# Mutating a nanobody against a PqqD family protein

The target was a PqqD family protein from Oscillospiraceae.

Target sequence: MKLNPDFLTHTMDGAALVVPTSDAPFHGLVQGNKTVGVILECLEHDTTEQEIVDTLCERYEGDRAEMAQDVADVIAKLRGIGAIDD

Starting nanobody, numbered sequentially rather than by an antibody scheme: QVQLVESGGGLVQAGGSLRLSCAASGATSSLIEVTWFRQAPGKEREFVAAVVLRVGITTYLPSVKGRFTISRDNAKNTVYLQMSSLKPEDTAVYYCGGNRKISVVGPRDQDYWGQGTQVTVSS

Predicted complex (target, then binder):
């Protein structure tokens, strides 16, 4: 899975933004925190949920099961707006 | 079952602010995403903003980004819509919708609806 190229991403300190292009199936603006920003970076290339969780566990302290659920929720939102290419 | 109740609507002058609340009761642990919609007279119900309750990811209609902020207080089972820099075009009945799963933010995807709260912005 990877980001649909019809969506653009912008990351900054403490925030992440997903901006649809005119070709995107959903035209709302998505905003997330720093963790969402890391997930979006992973999705710049073809990847898996497990690889994304591994990356978060390398960068942040916390329970792996909670990070896996957070990743699952973010991916579900991105799929729901059509922002994920499989 | 989940009940959603909106509050905080009213009459405000252009440039003013309001805070809407969407209070959830019942089986609230099943709520995954809460979405604000609005419906102006003669218009279809329009998406405004959404929040995924567990992770806090937010989504905004482009015309309200920077003016409206959606937030949640999970301890109170309440979602807020802080509206600032209000314009006459923001006049509508505002509805909160709730979902048991993360989904597309359309009206047809909502499992639960509140009754709505009127927001009127005078020029």
């Amino acid at each position: 899975m990877k980001l649909n190229p019809d969506f653009l991403t912008h990351t900054m300190d403490g925030a992440a933004l997903v901006v649809p292009t005119s070709d995107a199936p959903f035209h709302g603006l998505v905003q997330g925190n720093k963790t969402v920003g890391v997930i979006l970076e992973c999705l710049e290339h073809d990847t898996t949920e497990q690889e994304i969780v591994d990356t978060l566990c390398e960068r942040y302290e916390g329970d792996r099961a909670e990070m896996a659920q957070d990743v699952a929720d973010v991916i579900a939102k991105l799929r729901g707006i059509g922002a994920i290419d499989d | 079952q989940v009940q959603l109740v909106e509050s905080g609507g009213g009459l405000v002058q252009a440039g003013g602010s309001l805070r809407l609340s969407c209070a959830a009761s019942g089986a609230t642990s099943s709520l995954i995403e809460v979405t604000w919609f609005r419906q102006a007279p003669g218009k279809e119900r329009e998406f405004v903003a959404a929040v995924v309750l567990r992770v806090g990811i937010t989504t905004y209609l482009p015309s309200v980004k920077g003016r409206f902020t959606i937030s949640r207080d999970n301890a109170k089972n309440t979602v807020y819509l802080q509206m600032s820099s209000l314009k006459p075009e923001d006049t509508a009945v505002y509805y909160c919708g709730g979902n048991r799963k993360i989904s597309v933010v359309g009206p047809r995807d909502q499992d639960y609806w509140g009754q709505g709260t009127q927001v009127t912005v005078s020029s």

All structures and binding effects here were computed, not measured.

## Arg54 to Tyr

Mutating the nanobody's Arg54 to Tyr brought a large predicted loss of affinity. In CDR2, the arginine had formed salt bridges with target Asp70 and Asp73, touched Gln69 and hydrogen-bonded to the Glu66 backbone. The mutant could not be placed reliably, probably because tyrosine offers this acidic helical patch no positive charge.

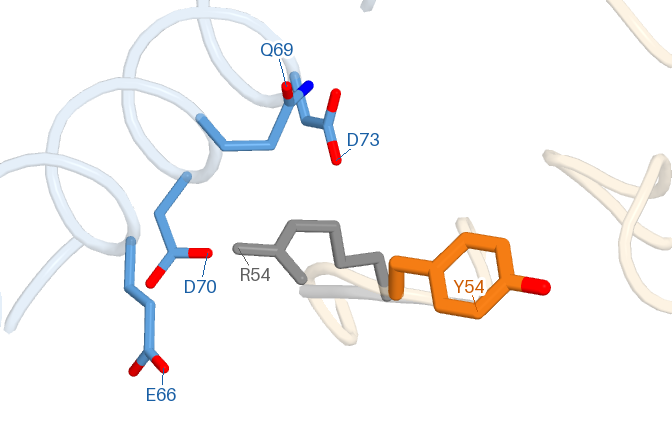
Arg54 to Tyr overlaid on the parent's pose near Glu66, Gln69, Asp70 and Asp73, with the old side chain gray, the new one orange and target residues blue. In every panel, a dashed line is a polar contact in that particular model; the description keeps to bonds found in a majority of the models.

## Glu33 to Gln and Arg54 to Lys

This mutant performed far worse than the parent sequence in the model, with no dependable binding position. Lysine kept the charge at 54, but glutamine could not reproduce the salt bridge from CDR1's Glu33 to target Lys77. Either change could have been responsible.

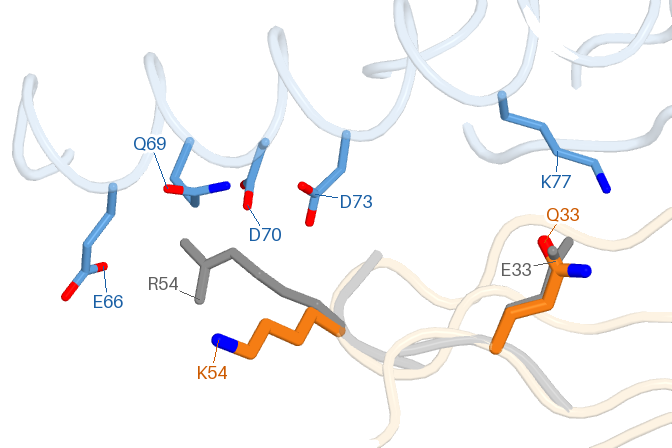
Glu33 to Gln and Arg54 to Lys overlaid on the parent's pose near target Glu66, Asp70, Asp73 and Lys77.

## Ile102 to Val

Ile102 to Val was predicted to lower affinity. The shorter CDR3 side chain still met target Asp73, Ala76 and Lys77, though perhaps less snugly. Elsewhere, binder Thr59 lost touch with target Gly28.

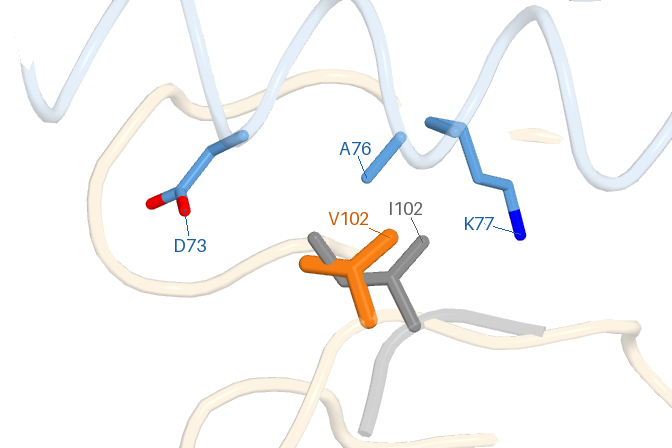
Ile102 to Val beside target Asp73, Ala76 and Lys77.

## Ile102 to Val and Pro107 to Ser

A large drop in predicted affinity followed this pair. Val102 kept the same neighbours, and neither proline nor serine at 107 touched the target consistently. Binder Arg54, however, traded its salt bridge to target Asp73 for one to Glu66 and left Gln69. Removing the proline may have loosened CDR3 and shifted the fit.

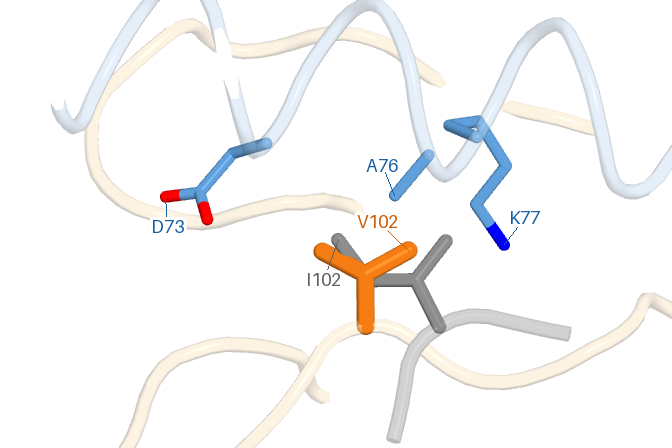
Ile102 to Val in the double mutant, with target Asp73, Ala76 and Lys77.

## Thr59 to Ile and Val105 to Ala

This mutant was modelled as on par with the parent sequence. In CDR2, Ile59 kept threonine's contacts with target Phe26, Gly28 and Val30 and added Lys77. In CDR3, the small Ala105 no longer reached Phe26. Gain and loss may have cancelled.

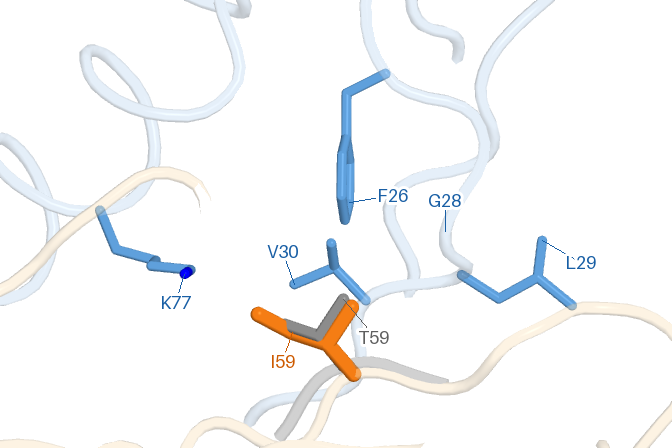
Thr59 to Ile among target Phe26, Gly28, Val30 and Lys77.

## Ile102 to Thr and Ser103 to Arg

These mutations were predicted to preserve affinity. Thr102 gave up target Asp73 and Ala76 but hydrogen-bonded to the Lys77 backbone. Arg103 rested against target Gly80, which serine had only grazed. The new contacts plausibly offset the lost ones.

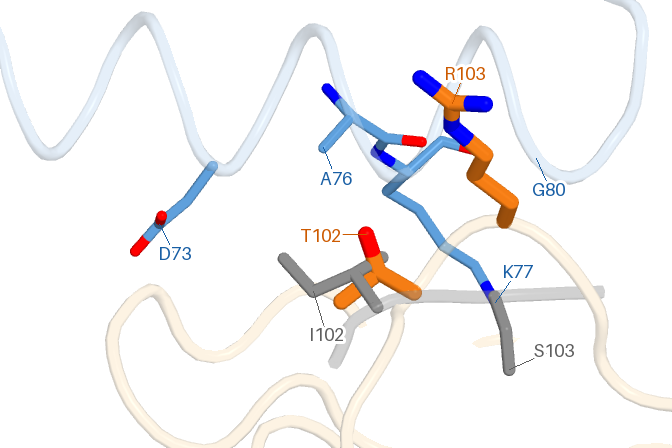
Ile102 to Thr and Ser103 to Arg near target Asp73, Ala76, Lys77 and Gly80.

## Val55 to Thr and Ile102 to Lys

The prediction for this pair was little change in affinity. Lys102 formed a salt bridge with target Asp73 and stayed against Ala76, but left Lys77. In CDR2, Thr55 kept only Asp73 of valine's Asp70 and Asp73 contacts, and neighbouring Arg54 lost its bond to the target's Glu66 backbone. The added charge pairing brought no net benefit.

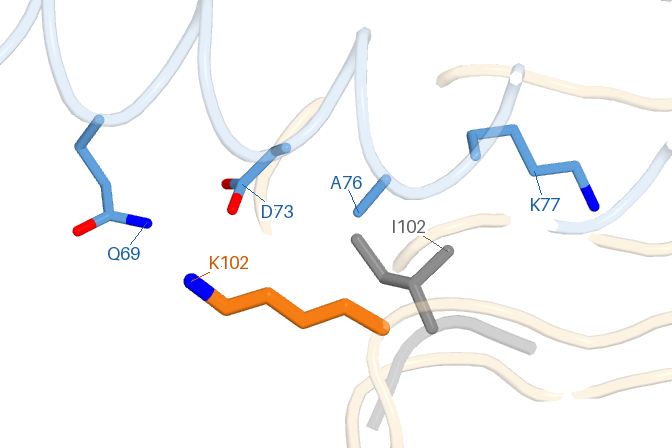
Ile102 to Lys beside target Asp73, Ala76 and Lys77.

## Arg54 to Lys and Val105 to Ala

The model placed this mutant below the parent sequence. Of arginine's contacts, Lys54 retained only the salt bridge to target Asp70, and Ala105 again lost Phe26. Since Ala105 had been tolerated alongside Ile59, lysine was the likelier cause: its single amine cannot span acidic groups as readily as arginine's broad guanidinium.

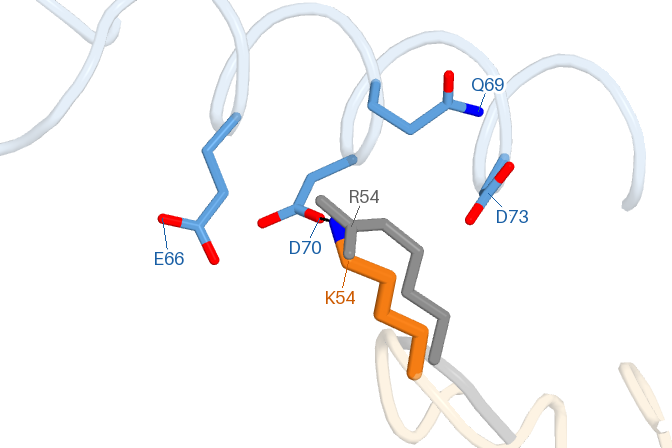
Arg54 to Lys facing target Glu66, Gln69, Asp70 and Asp73.

## Ile32 to Val and Ile102 to Gln

This pair was predicted to enhance affinity, and the mutant became the parent sequence. The contacts did not explain why. Position 32 in CDR1 stayed off the interface, Gln102 kept only target Ala76, and binder Ser103 settled against target Gly80. Neither mutation was tested alone.

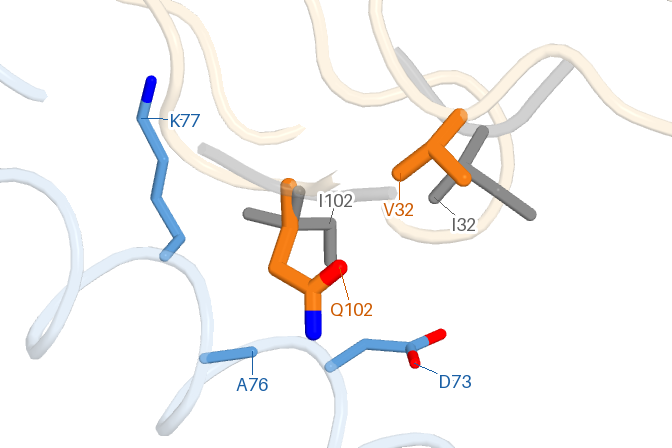
Ile32 to Val and Ile102 to Gln, with target Asp73, Ala76 and Lys77.

## Arg54 to Leu and Gly56 to Thr

Predicted affinity fell sharply with these mutations, and the complex could not be modelled with confidence. Leucine had no charge to offer target Asp70 and Asp73. Gly56 had only brushed target Gln31, but replacing a flexible glycine may also have strained CDR2.

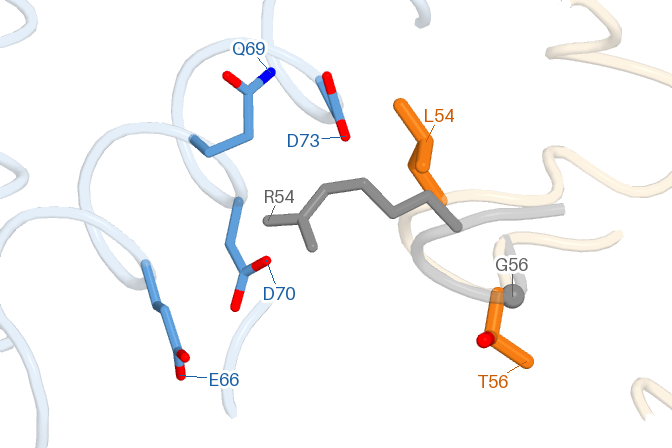
Arg54 to Leu and Gly56 to Thr overlaid on the parent's pose near target Glu66, Gln69, Asp70 and Asp73.

## Ala50 to Ser

Ala50 to Ser outperformed the parent sequence in the model and was carried forward. Alanine had made no lasting contact from this CDR2 position, while serine lightly touched target Lys77. Binder Phe47 regained target Phe26, and Gln102 reached Asp73. The small hydroxyl may have suited the nearby lysine or adjusted the fit indirectly.

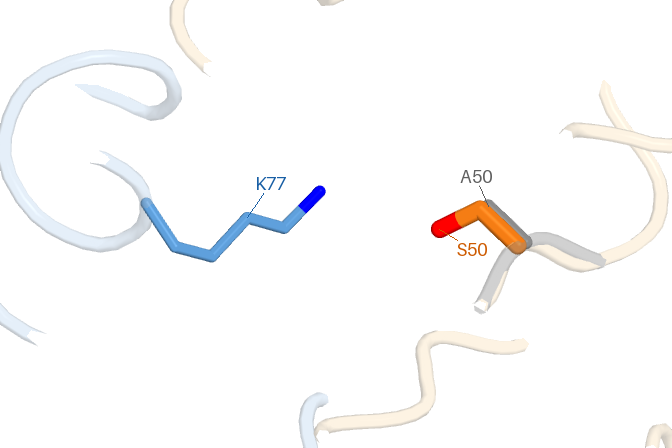
Ala50 to Ser near target Lys77.

## Ser50 to Ala and Gln102 to Val

This combination was predicted to be strongly affinity-lowering. Ala50 still grazed target Lys77, while Val102 gained Lys77 but lost Asp73. Framework residue Pro62 slid from target Leu29 to Gly28. Both mutations probably contributed, since one undid the previous gain and the other had been unfavorable before.

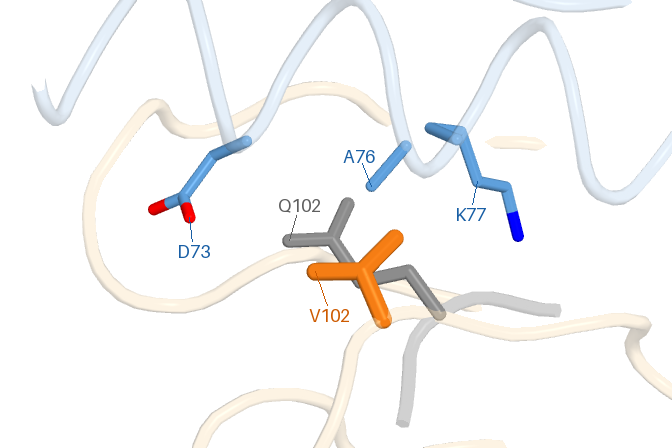
Gln102 to Val beside target Asp73, Ala76 and Lys77.

## Val55 to Ile and Gln102 to Ile

The model indicated an affinity gain, making this mutant the parent sequence. Ile55 kept target Asp70 and Asp73, and the restored Ile102 added Lys77 to glutamine's Asp73 and Ala76. Binder Arg54 moved its hydrogen bond from the target's Glu66 backbone to Gln69's, while binder Val52 and Ile57 left Lys77. The isoleucines may have covered the helical surface better, but their effects were not separated.

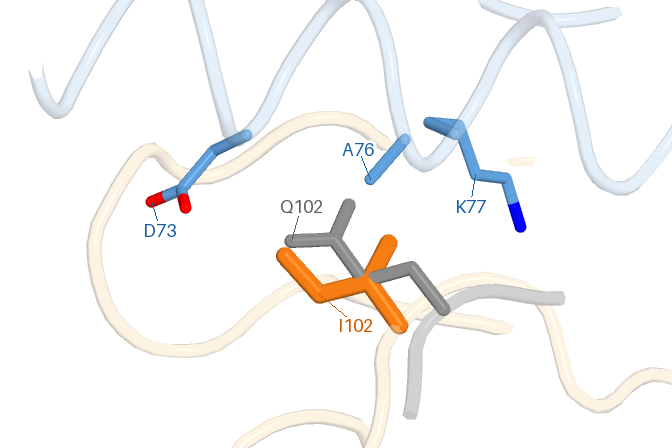
Gln102 to Ile beside target Asp73, Ala76 and Lys77.

## Ile55 to Tyr and Ser103 to Tyr

This mutant fared far worse than the parent sequence in the prediction, and its placement was unreliable. Ile55 had lain against target Asp70 and Asp73, while Ser103 had touched Gly80 and hydrogen-bonded to the Lys77 backbone. An aromatic ring may have been too bulky at either site.

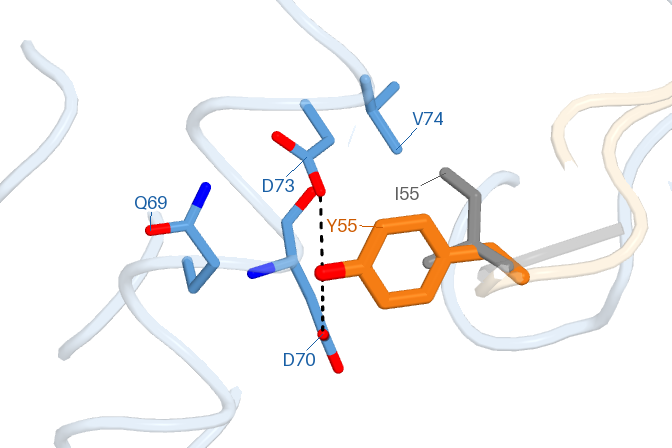
Ile55 to Tyr overlaid on the parent's pose near target Gln69, Asp70, Asp73 and Val74.

## Thr58 to Pro and Lys101 to Asn

These mutations were predicted to leave affinity about unchanged. In CDR2, Pro58 kept the backbone hydrogen bond to Gln31 on the target's strand and also leaned against that residue. Proline has no backbone NH, so the bond presumably used its carbonyl. Position 101 in CDR3 stayed off the interface, and binder contacts with target Phe26, Leu29 and Val74 were lost elsewhere.

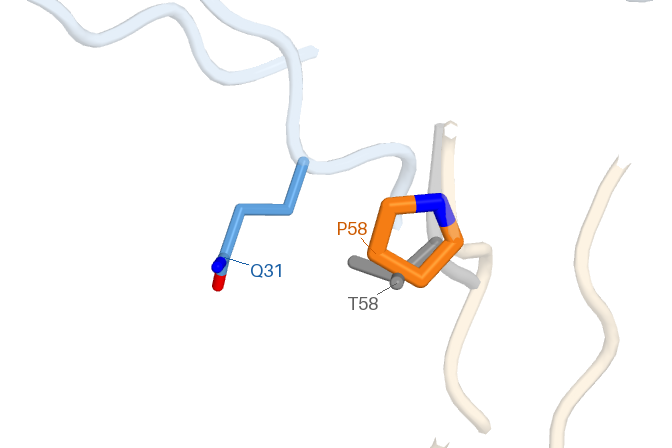
Thr58 to Pro beside target Gln31.

## Ile57 to Met

Ile57 to Met had little effect on predicted affinity. By now, this CDR2 isoleucine sat against target Val36 and Val74. The longer methionine kept both and reached Val30 and Lys77, so the site apparently accepted either hydrophobic residue without rewarding extra reach.

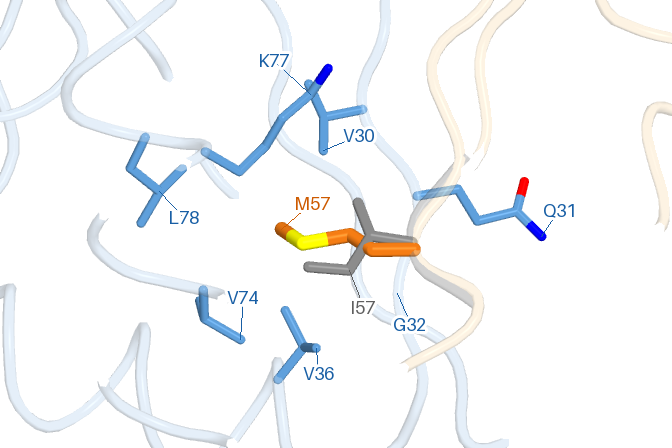
Ile57 to Met among target Val30, Val36, Val74 and Lys77.

## Ile55 to Pro and Ile102 to Val

This mutant was computed to bind far more weakly than the parent sequence. Pro55 exchanged target Asp73 for Val74, while Val102 kept isoleucine's neighbours. Binder Arg54 swung to target Glu66, abandoning Gln69 and Asp73. Proline may have distorted CDR2, although the same swing had appeared in the mutant combining Val102 with Ser107.

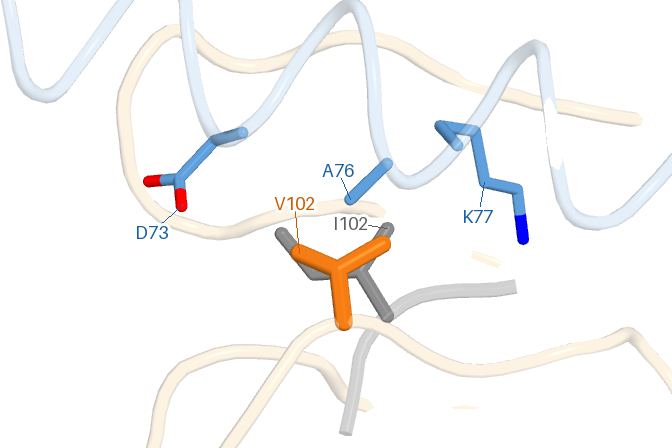
Ile102 to Val with target Asp73, Ala76 and Lys77.

## The final design and what the target wants

The best design carried Ile32 to Val, Ala50 to Ser and Val55 to Ile, with position 102 back at isoleucine. It was predicted to bind far better than the starting nanobody, with a confidently modelled interface.

Final sequence: QVQLVESGGGLVQAGGSLRLSCAASGATSSLVEVTWFRQAPGKEREFVASVVLRIGITTYLPSVKGRFTISRDNAKNTVYLQMSSLKPEDTAVYYCGGNRKISVVGPRDQDYWGQGTQVTVSS

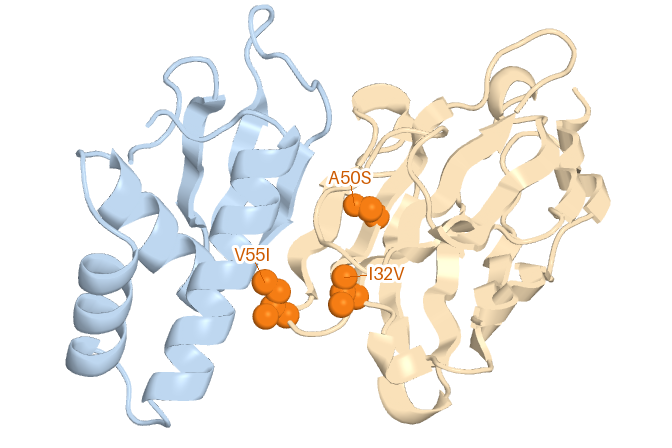
The final complex, with the target pale blue, the binder pale orange and side chains that differ from the start as orange spheres.

Above all, the predictions favored arginine at binder position 54, paired with target Asp70 and Asp73. Every mutant that replaced it fell behind, even with lysine. Around target Lys77, the best design used a salt bridge from Glu33, hydrogen bonds from Thr59 and Ser103, and serine rather than alanine at 50.

Along the target's helical surface, the predictions favored medium-sized aliphatic residues: isoleucine at 55 and 102, and isoleucine or methionine at 57. Position 102 also accepted polar residues in combination with other mutations, yet every mutant with valine there did worse.

The rest of the interface rested on backbone hydrogen bonds from binder Thr58 and Tyr60 to target Gln31 and Leu29, supported by Pro62 and Lys65, and on Phe47, Thr59 and Val105 surrounding target Phe26. Extra hydrophobic contacts at 57 or 59 brought no clear gain.

The predictions argued against replacing Arg54 or using Val102. They also suggested caution with Gln33, Tyr55, Pro55, Thr56, Tyr103 and Ser107 in the binder, though each appeared only alongside another mutation.